The target is a dinitrogenase iron-molybdenum cofactor biosynthesis domain-containing protein from Sulfurospirillum, or one domain of it: MIAVPVKTEKGDVIAPLFGKANYFSLIDAQGHIATRECSVQGGMNVVPWLQNLGVKTVLLNHVGEKPFHALLGAGIDIYYVGKERIMLKEALDQLHKGTLEKVTVMNYMKLLGDDGDHHDSGGCGCGH

The starting design is an 83-residue minibinder: PSESEINEILIKEVLEKIEEYERLIKNGNIEELRRLAKEVKGMIEEVRKRGYSDDKMEDVLERLFLLLDKIEDRIEELEAAAR

This is the structural model for those sequences.
Amino acid sequence: MIAVPVKTEKGDVIAPLFGKANYFSLIDAQGHIATRECSVQGGMNVVPWLQNLGVKTVLLNHVGEKPFHALLGAGIDIYYVGKERIMLKEALDQLHKGTLEKVTVMNYMKLLGDDGDHHDSGGCGCGH
Amino acid sequence: PSESEINEILIKEVLEKIEEYERLIKNGNIEELRRLAKEVKGMIEEVRKRGYSDDKMEDVLERLFLLLDKIEDRIEELEAAAR
Repeated sequence: MIAVPVKTEKGDVIAPLFGKANYFSLIDAQGHIATRECSVQGGMNVVPWLQNLGVKTVLLNHVGEKPFHALLGAGIDIYYVGKERIMLKEALDQLHKGTLEKVTVMNYMKLLGDDGDHHDSGGCGCGH
Repeated sequence: PSESEINEILIKEVLEKIEEYERLIKNGNIEELRRLAKEVKGMIEEVRKRGYSDDKMEDVLERLFLLLDKIEDRIEELEAAAR
């Protein structure tokens, strides 16, 4: 089961903050989508709530470091949908095409945290 | 200056910008709002460099993400109205 934080009960736009989302859209193996109101607040409380629903995968925009580690510790895969506003339908299309980046301890800081390539000068890739 | 002092200065500066930008959303045109969104994205990157492990900096970061979301809502409203 895939869970995605969404801004409204309609499940159209992905919510910017995992731990502050009022709704989650749940996608089963057949692609059926059901949007549920999240009854807990704070990312550390959302993770066990998702576990109890049988969630194995989350698509998200931003997640704090503590809830990120809690998701991984729960065996929940994390996919990053990018910095820009995105609709649920588009994010699911990107997941199925394999174009979303899976978030791991190796890339969390690059994707969602500190850039990491500031003053060490060796091998900097920030071309802009 | 200590890391704590640098973070407090950054927090204060960013909170002042958030309040300023929230006022600008109401009266901005689409071009101005796109510029504000770009600046908010820059502030998000600056906060990430300093404080993702500090509760105060995490709160500021969350406020920046919510501000960006409000700007994008306003842009969509104005684009819809332009039809």

The site is made largely of target loops. The binder's third helix lies across target Pro16, Leu17 and His62 and offers acidic side chains to target Lys7, Lys20 and Arg85. Its second helix and the following loop meet target Lys83, Glu84, Met109 and Leu112.

All structures and binding effects here are computed, not measured. Each candidate is built on the reference, the best design so far, and compared with it. Residues belong to the binder unless marked as the target's.

## Candidate 1

In the Leu66→Lys variant, predicted binding is far weaker than in the reference. Leu66, on the third helix, rests against target Leu17, and with lysine the binder has no reliable placement. A charge probably suits this nonpolar contact poorly.

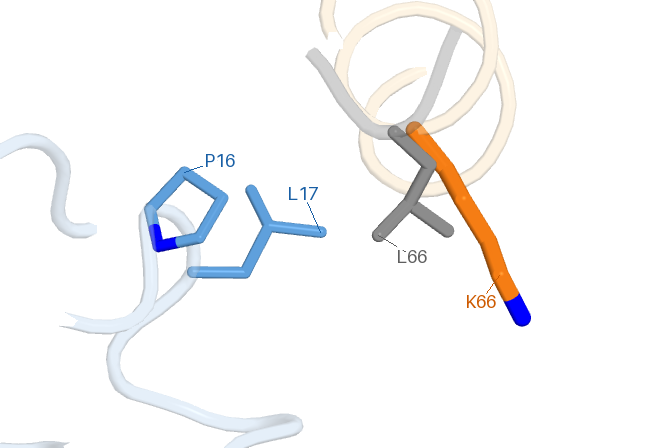
Leu66→Lys near target Pro16 and Leu17, with the old side chain gray, the new one orange and target residues blue. Here and below, any dashes link polar atoms that lie close in one sampled model; the text counts only contacts that most of the models share.

## Candidate 2

With Leu61→Val and Glu62→Arg applied, predicted binding is greatly reduced. Leu61 only grazes target His62, while Glu62 lies against target Leu17 and pairs with target Lys20. The complex becomes uncertain. Arginine may repel that lysine, though the substitutions cannot be separated.

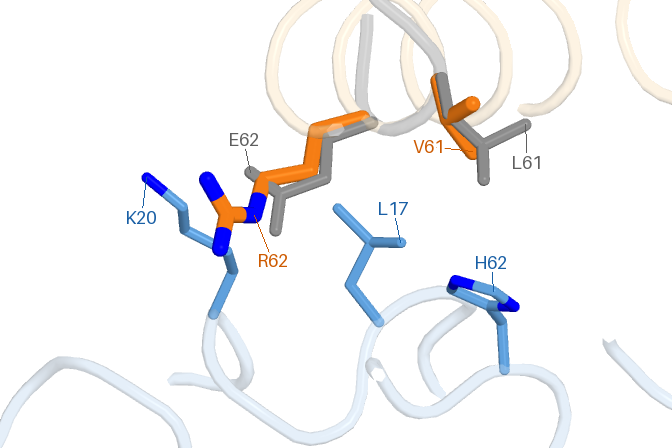
Glu62→Arg and Leu61→Val, overlaid on the earlier pose, with target Leu17, Lys20 and His62.

## Candidate 3

Leu61→Ala with Glu72→Arg sharply weakens modelled binding. Glu72 forms a salt bridge with target Arg85, although it also sits near target Glu84. No dependable pose remains. Placing arginine against arginine could be responsible, as could shortening Leu61.

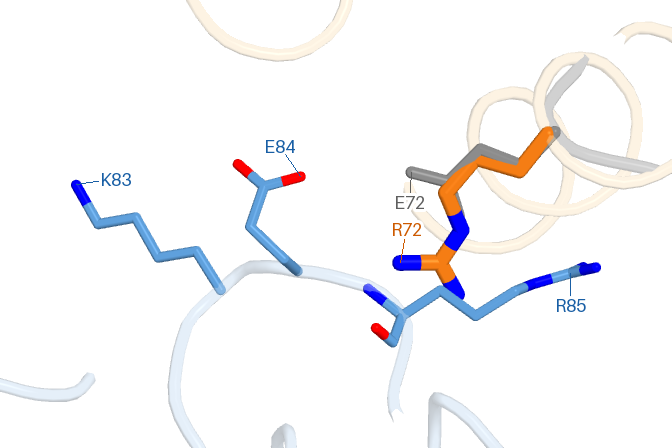
Glu72→Arg, overlaid on the earlier pose, with target Lys83, Glu84 and Arg85.

## Candidate 4

The Gly51→Ala variant is predicted to bind better and becomes the reference. Neither residue keeps contact with the target from this loop position, but Asp55 gains a salt bridge to target Lys66. Alanine may restrict the loop and so help position the start of the third helix.

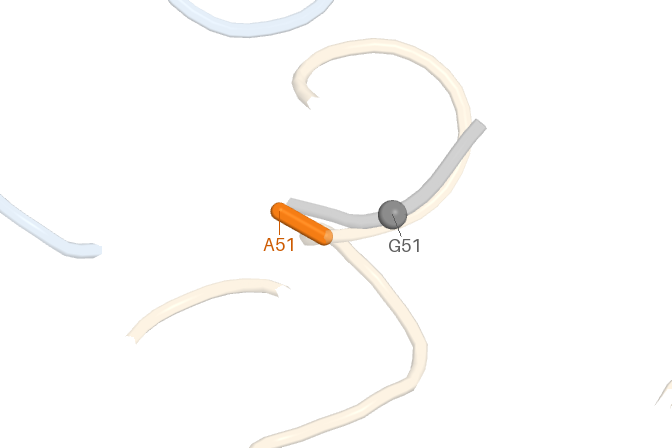
Gly51→Ala, with no target residue close enough to draw.

## Candidate 5

In the Arg83→Gln variant, predicted binding is about as strong as in the reference, which stays. This last residue of the binder makes no lasting target contact in either form.

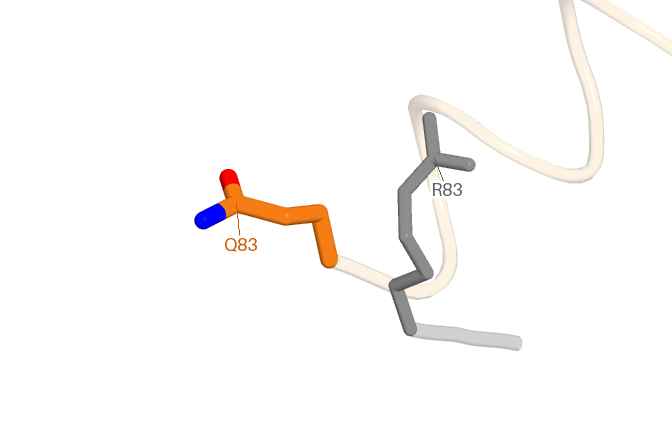
Arg83→Gln, with no target residue within drawing range.

## Candidate 6

With Asp55→Glu, Glu58→Lys, Glu62→Trp and Asp73→Glu applied, binding is expected to fall steeply. These third-helix positions supply salt bridges from Asp55 to target Lys66 and from Asp73 to target Lys7 and Arg85, a hydrogen bond from Glu58 to target His62, and Glu62's contact with target Leu17. Reach, charge and bulk change together, and the binder cannot be placed with confidence.

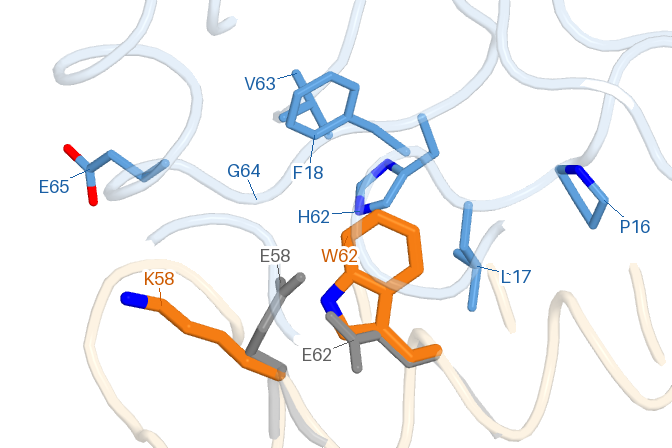
Glu62→Trp and Glu58→Lys, overlaid on the earlier pose, with target residues including Leu17, His62 and Glu65.

## Candidate 7

Combining Arg48→Glu, Lys49→Leu, Asp69→Glu and Glu76→Pro greatly weakens predicted binding. Arg48 hydrogen-bonds to the backbone of target Leu112, and Lys49 brushes target Asp114. Asp69 pairs with target Lys7 and Arg85, and Glu76 with that same arginine. The pose becomes unreliable, perhaps because glutamate cannot replace arginine as a hydrogen-bond donor, or because proline disturbs the helix.

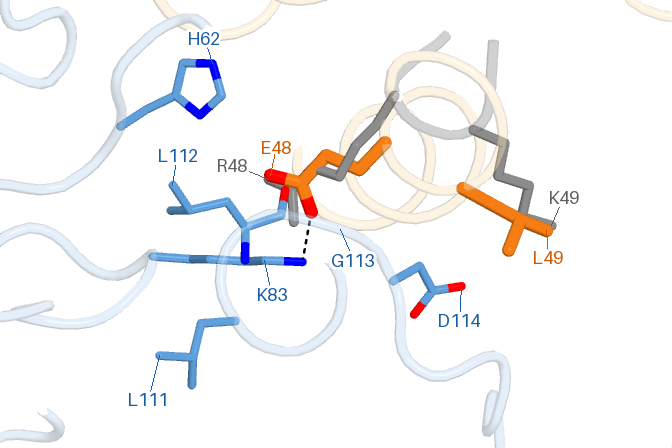
Arg48→Glu and Lys49→Leu with target residues including Lys83, Leu112 and Asp114.

## Candidate 8

The Glu62→Trp variant is judged far worse in predicted binding. This substitution alone leaves the pose uncertain, so it could account for candidate 6. Glu62 lies against target Leu17, near target Lys20, where a large, uncharged ring seems to fit poorly.

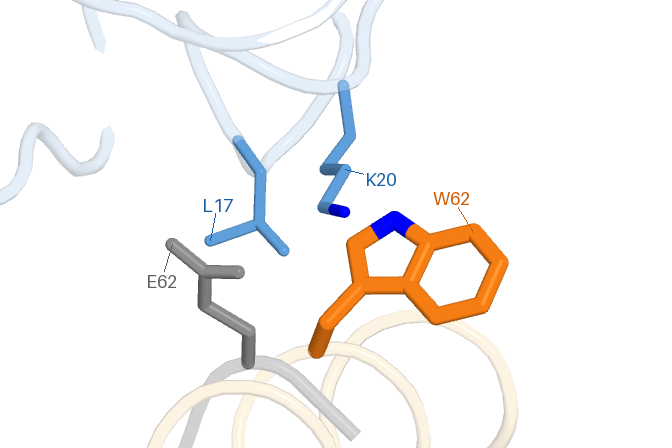
Glu62→Trp beside target Leu17 and Lys20.

## Candidate 9

In the variant with Glu3→Arg and Ser53→Gly, predicted binding is far stronger, making it the new reference. Position 3, on the first helix, has no steady target contact before or after. Ser53 has none either, but Gly53 hydrogen-bonds through its backbone to target Glu65.

Nearby, Tyr52 gains a hydrogen bond to target His69 and contact with target Tyr108, and Arg48 adds a hydrogen bond to the backbone of target Leu111. Glycine may let the loop settle closer, although neither substitution is tested alone.

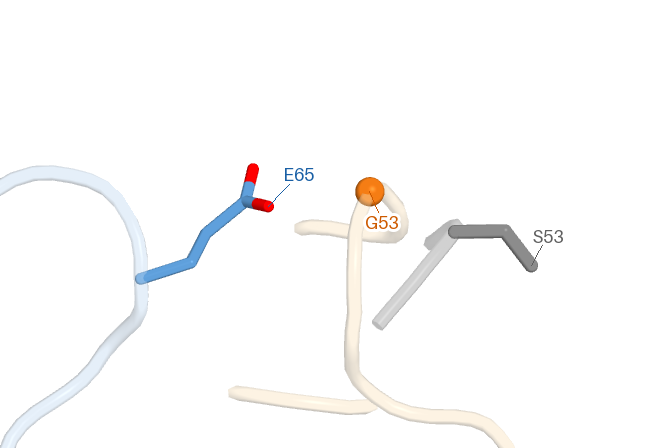
Ser53→Gly beside target Glu65.

## Candidate 10

With Arg48→Ile, Phe65→Thr, Asp69→Gln and Asp73→Trp applied, modelled binding is much reduced. The set removes Arg48's hydrogen-bond donors, the ring covering target Leu17 and His62, and the aspartates paired with target Lys7 and Arg85. No trustworthy complex emerges, and any of these losses could contribute.

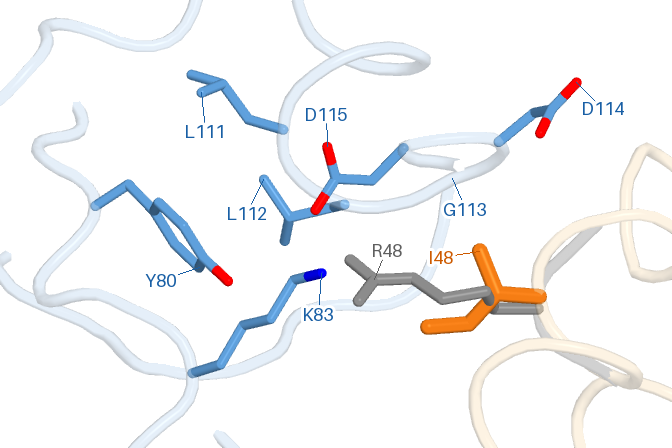
Arg48→Ile, overlaid on the earlier pose, with target residues including Leu111, Leu112 and Gly113.

## Candidate 11

Together, Arg48→Ser, Tyr52→Asn, Asp55→Glu and Glu58→Leu severely weaken predicted binding. The binder shifts, and Ser48, Asn52 and Leu58 merely skim the target's C-terminal tail. Glu55 loses the salt bridge to target Lys66, and Gly53 its bond to target Glu65. The smaller side chains at 48 and 52 probably cannot reach their former partners.

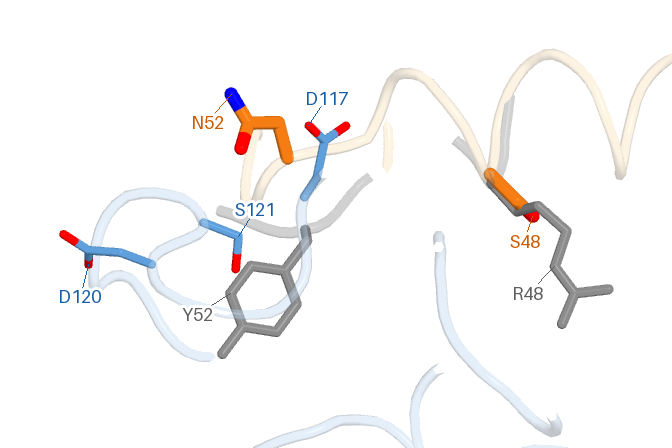
Arg48→Ser and Tyr52→Asn, with the old binder overlaid on the new pose, near target Asp117, Asp120 and Ser121.

## Candidate 12

The Glu76→Lys variant rates far worse for predicted binding. Glu76, late in the third helix, lies along target Arg85 and forms a salt bridge with it. Lysine leaves the placement unresolved, plausibly because attraction turns into repulsion.

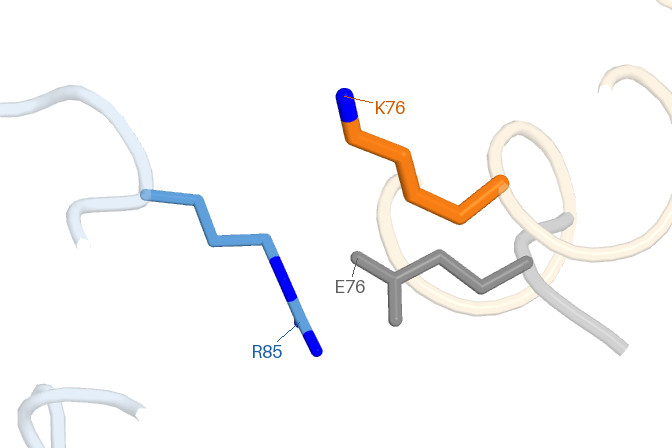
Glu76→Lys beside target Arg85.

## Candidate 13

In the variant with Arg48→His and Glu76→Lys, computed binding is far weaker, again without a reliable pose. Histidine may be too short for Arg48's bonds to the backbone of target Leu111 and Leu112. However, Lys76 alone gives this outcome, so the cost of His48 is unknown.

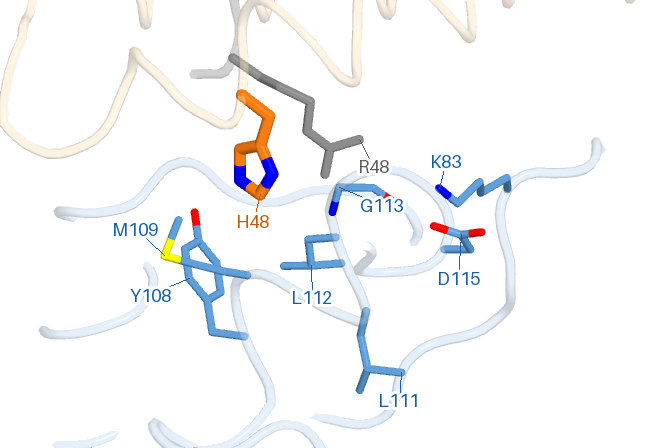
Arg48→His with target residues including Lys83, Leu111 and Leu112.

## Candidate 14

With Glu45→Tyr, Tyr52→Trp, Asp69→Gln and Glu72→Asp applied, predicted binding drops heavily. Glu45 gives up the charge that pairs with target Lys83, and Asp69 the one facing target Lys7 and Arg85. The ring against target Tyr108 and Met109 grows, while the acid at 72 shortens. The resulting pose is too uncertain to point to one cause.

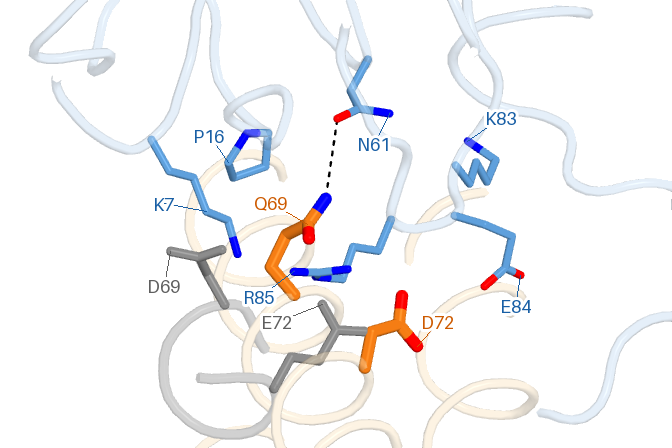
Asp69→Gln and Glu72→Asp with target residues including Lys7, Glu84 and Arg85.

## Candidate 15

The combination of Ile11→Asp, Glu45→Lys, Lys56→Ala and Glu58→Met greatly weakens expected binding. Lys45 trades target Lys83 for a salt bridge to target Asp117, and Met58 replaces the hydrogen bond to target His62 with glancing contacts. Arg48 loses its bond to target Leu111, and Glu62 its pairing with target Lys20. Positions 11 and 56 stay off the interface, though a charge at 11 might unsettle the fold.

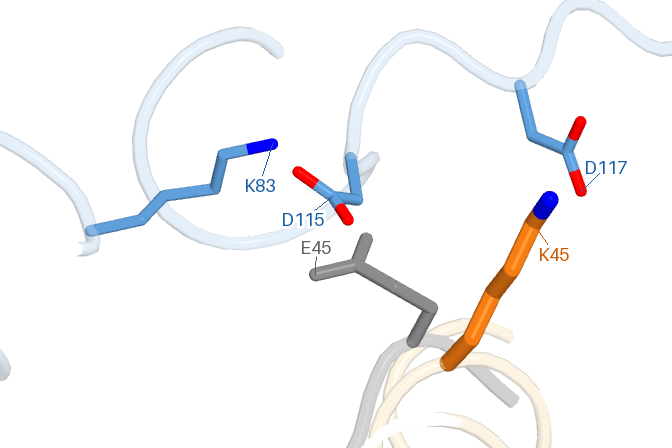
Glu45→Lys with target Lys83, Asp115 and Asp117.

## Candidate 16

The Lys38→Arg variant is judged roughly equivalent in predicted binding, so the reference stays. This second-helix position keeps its charge and has no steady target contact. Glu72 stops resting against target Arg85, at no evident cost.

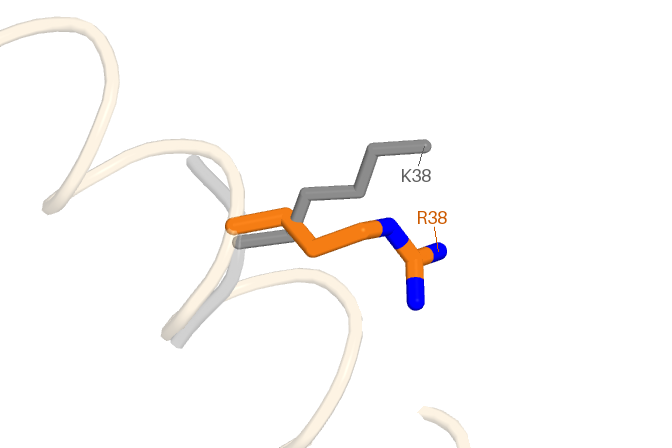
Lys38→Arg, with no target residue near enough to show.

## Candidate 17

In the variant with Val14→Ser, Lys38→Arg, Phe65→Tyr and Glu72→Gln, predicted binding is stronger, and all of them are carried forward. Ser14 and Arg38 lie off the interface, and Tyr65 keeps the ring contacts with target Leu17 and His62. Gln72 gives up the salt bridge to target Arg85 but also removes a like charge near target Glu84, which may be a favorable trade. Arg38 alone makes little difference, and the others are not isolated.

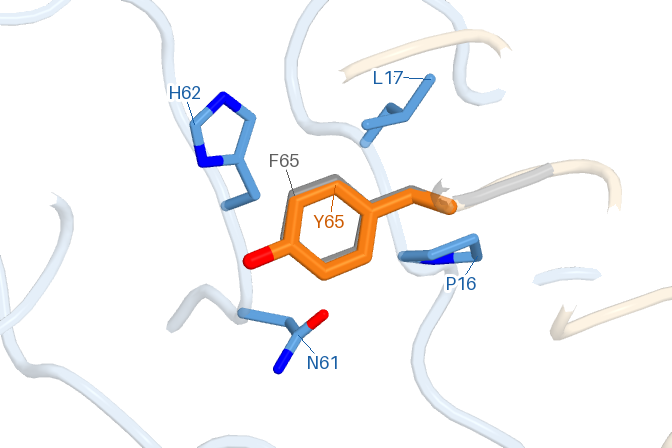
Phe65→Tyr with target Pro16, Leu17, Asn61 and His62.

## Candidate 18

With Glu58→Gln applied, modelled binding is greatly reduced. The hydrogen bond to target His62 disappears, and Gln58 only brushes target Gly64 and Glu65. Leu61 also loses its contact with that histidine, and a new backbone bond between Arg48 and target Asp114 does not appear to compensate. Since the side chains are similar in size, the carboxylate itself probably matters.

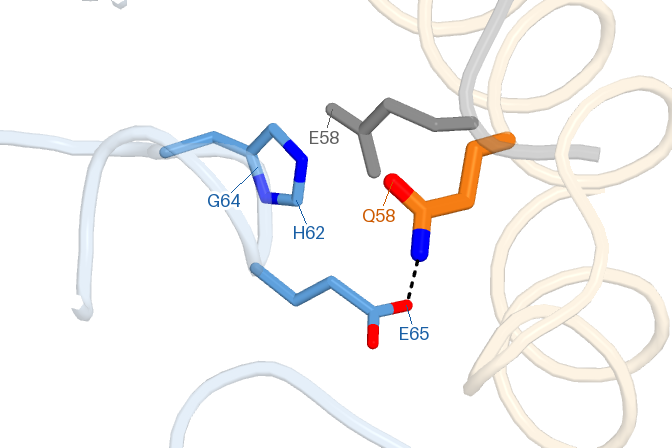
Glu58→Gln with target His62, Gly64 and Glu65.

## The final design and the site

The best design is candidate 17, with a confidently modelled interface and far better predicted binding than the start. It carries Glu3→Arg, Val14→Ser, Lys38→Arg, Gly51→Ala, Ser53→Gly, Phe65→Tyr and Glu72→Gln.

Its sequence is: PSRSEINEILIKESLEKIEEYERLIKNGNIEELRRLAREVKGMIEEVRKRAYGDDKMEDVLERLYLLLDKIQDRIEELEAAAR

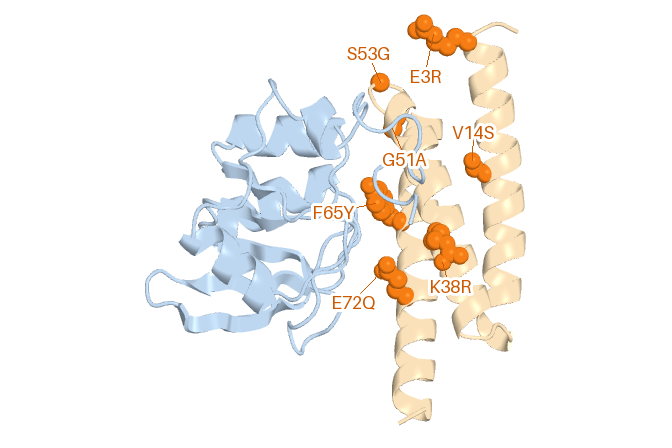
The final complex, with the target pale blue, the binder pale orange and side chains that differ from the start as orange spheres.

The predictions favor an acidic third helix around a small nonpolar patch. Asp69, Asp73 and Glu76 face target Arg85, with the aspartates also reaching target Lys7. Glu62 pairs with target Lys20, Asp55 with target Lys66, and Glu58 hydrogen-bonds to target His62. Leu61, Leu66 and an aromatic ring at 65 cover target His62 and Leu17. Position 72, near target Glu84, can be a neutral amide.

On the second helix, the favored design keeps Lys41 and Glu45 opposite target Glu84 and Lys83, and Arg48 against the backbone of target Leu111 and Leu112. In the loop, Ala51 and Gly53 flank Tyr52, which meets target His69, Tyr108 and Met109.

Single substitutions give the firmest evidence, at 58, 62, 66 and 76, while most other positions are tested only in groups or not at all. The predictions argue against replacing the acid at 58, putting a bulky ring at 62, or placing a positive charge at 66 or 76.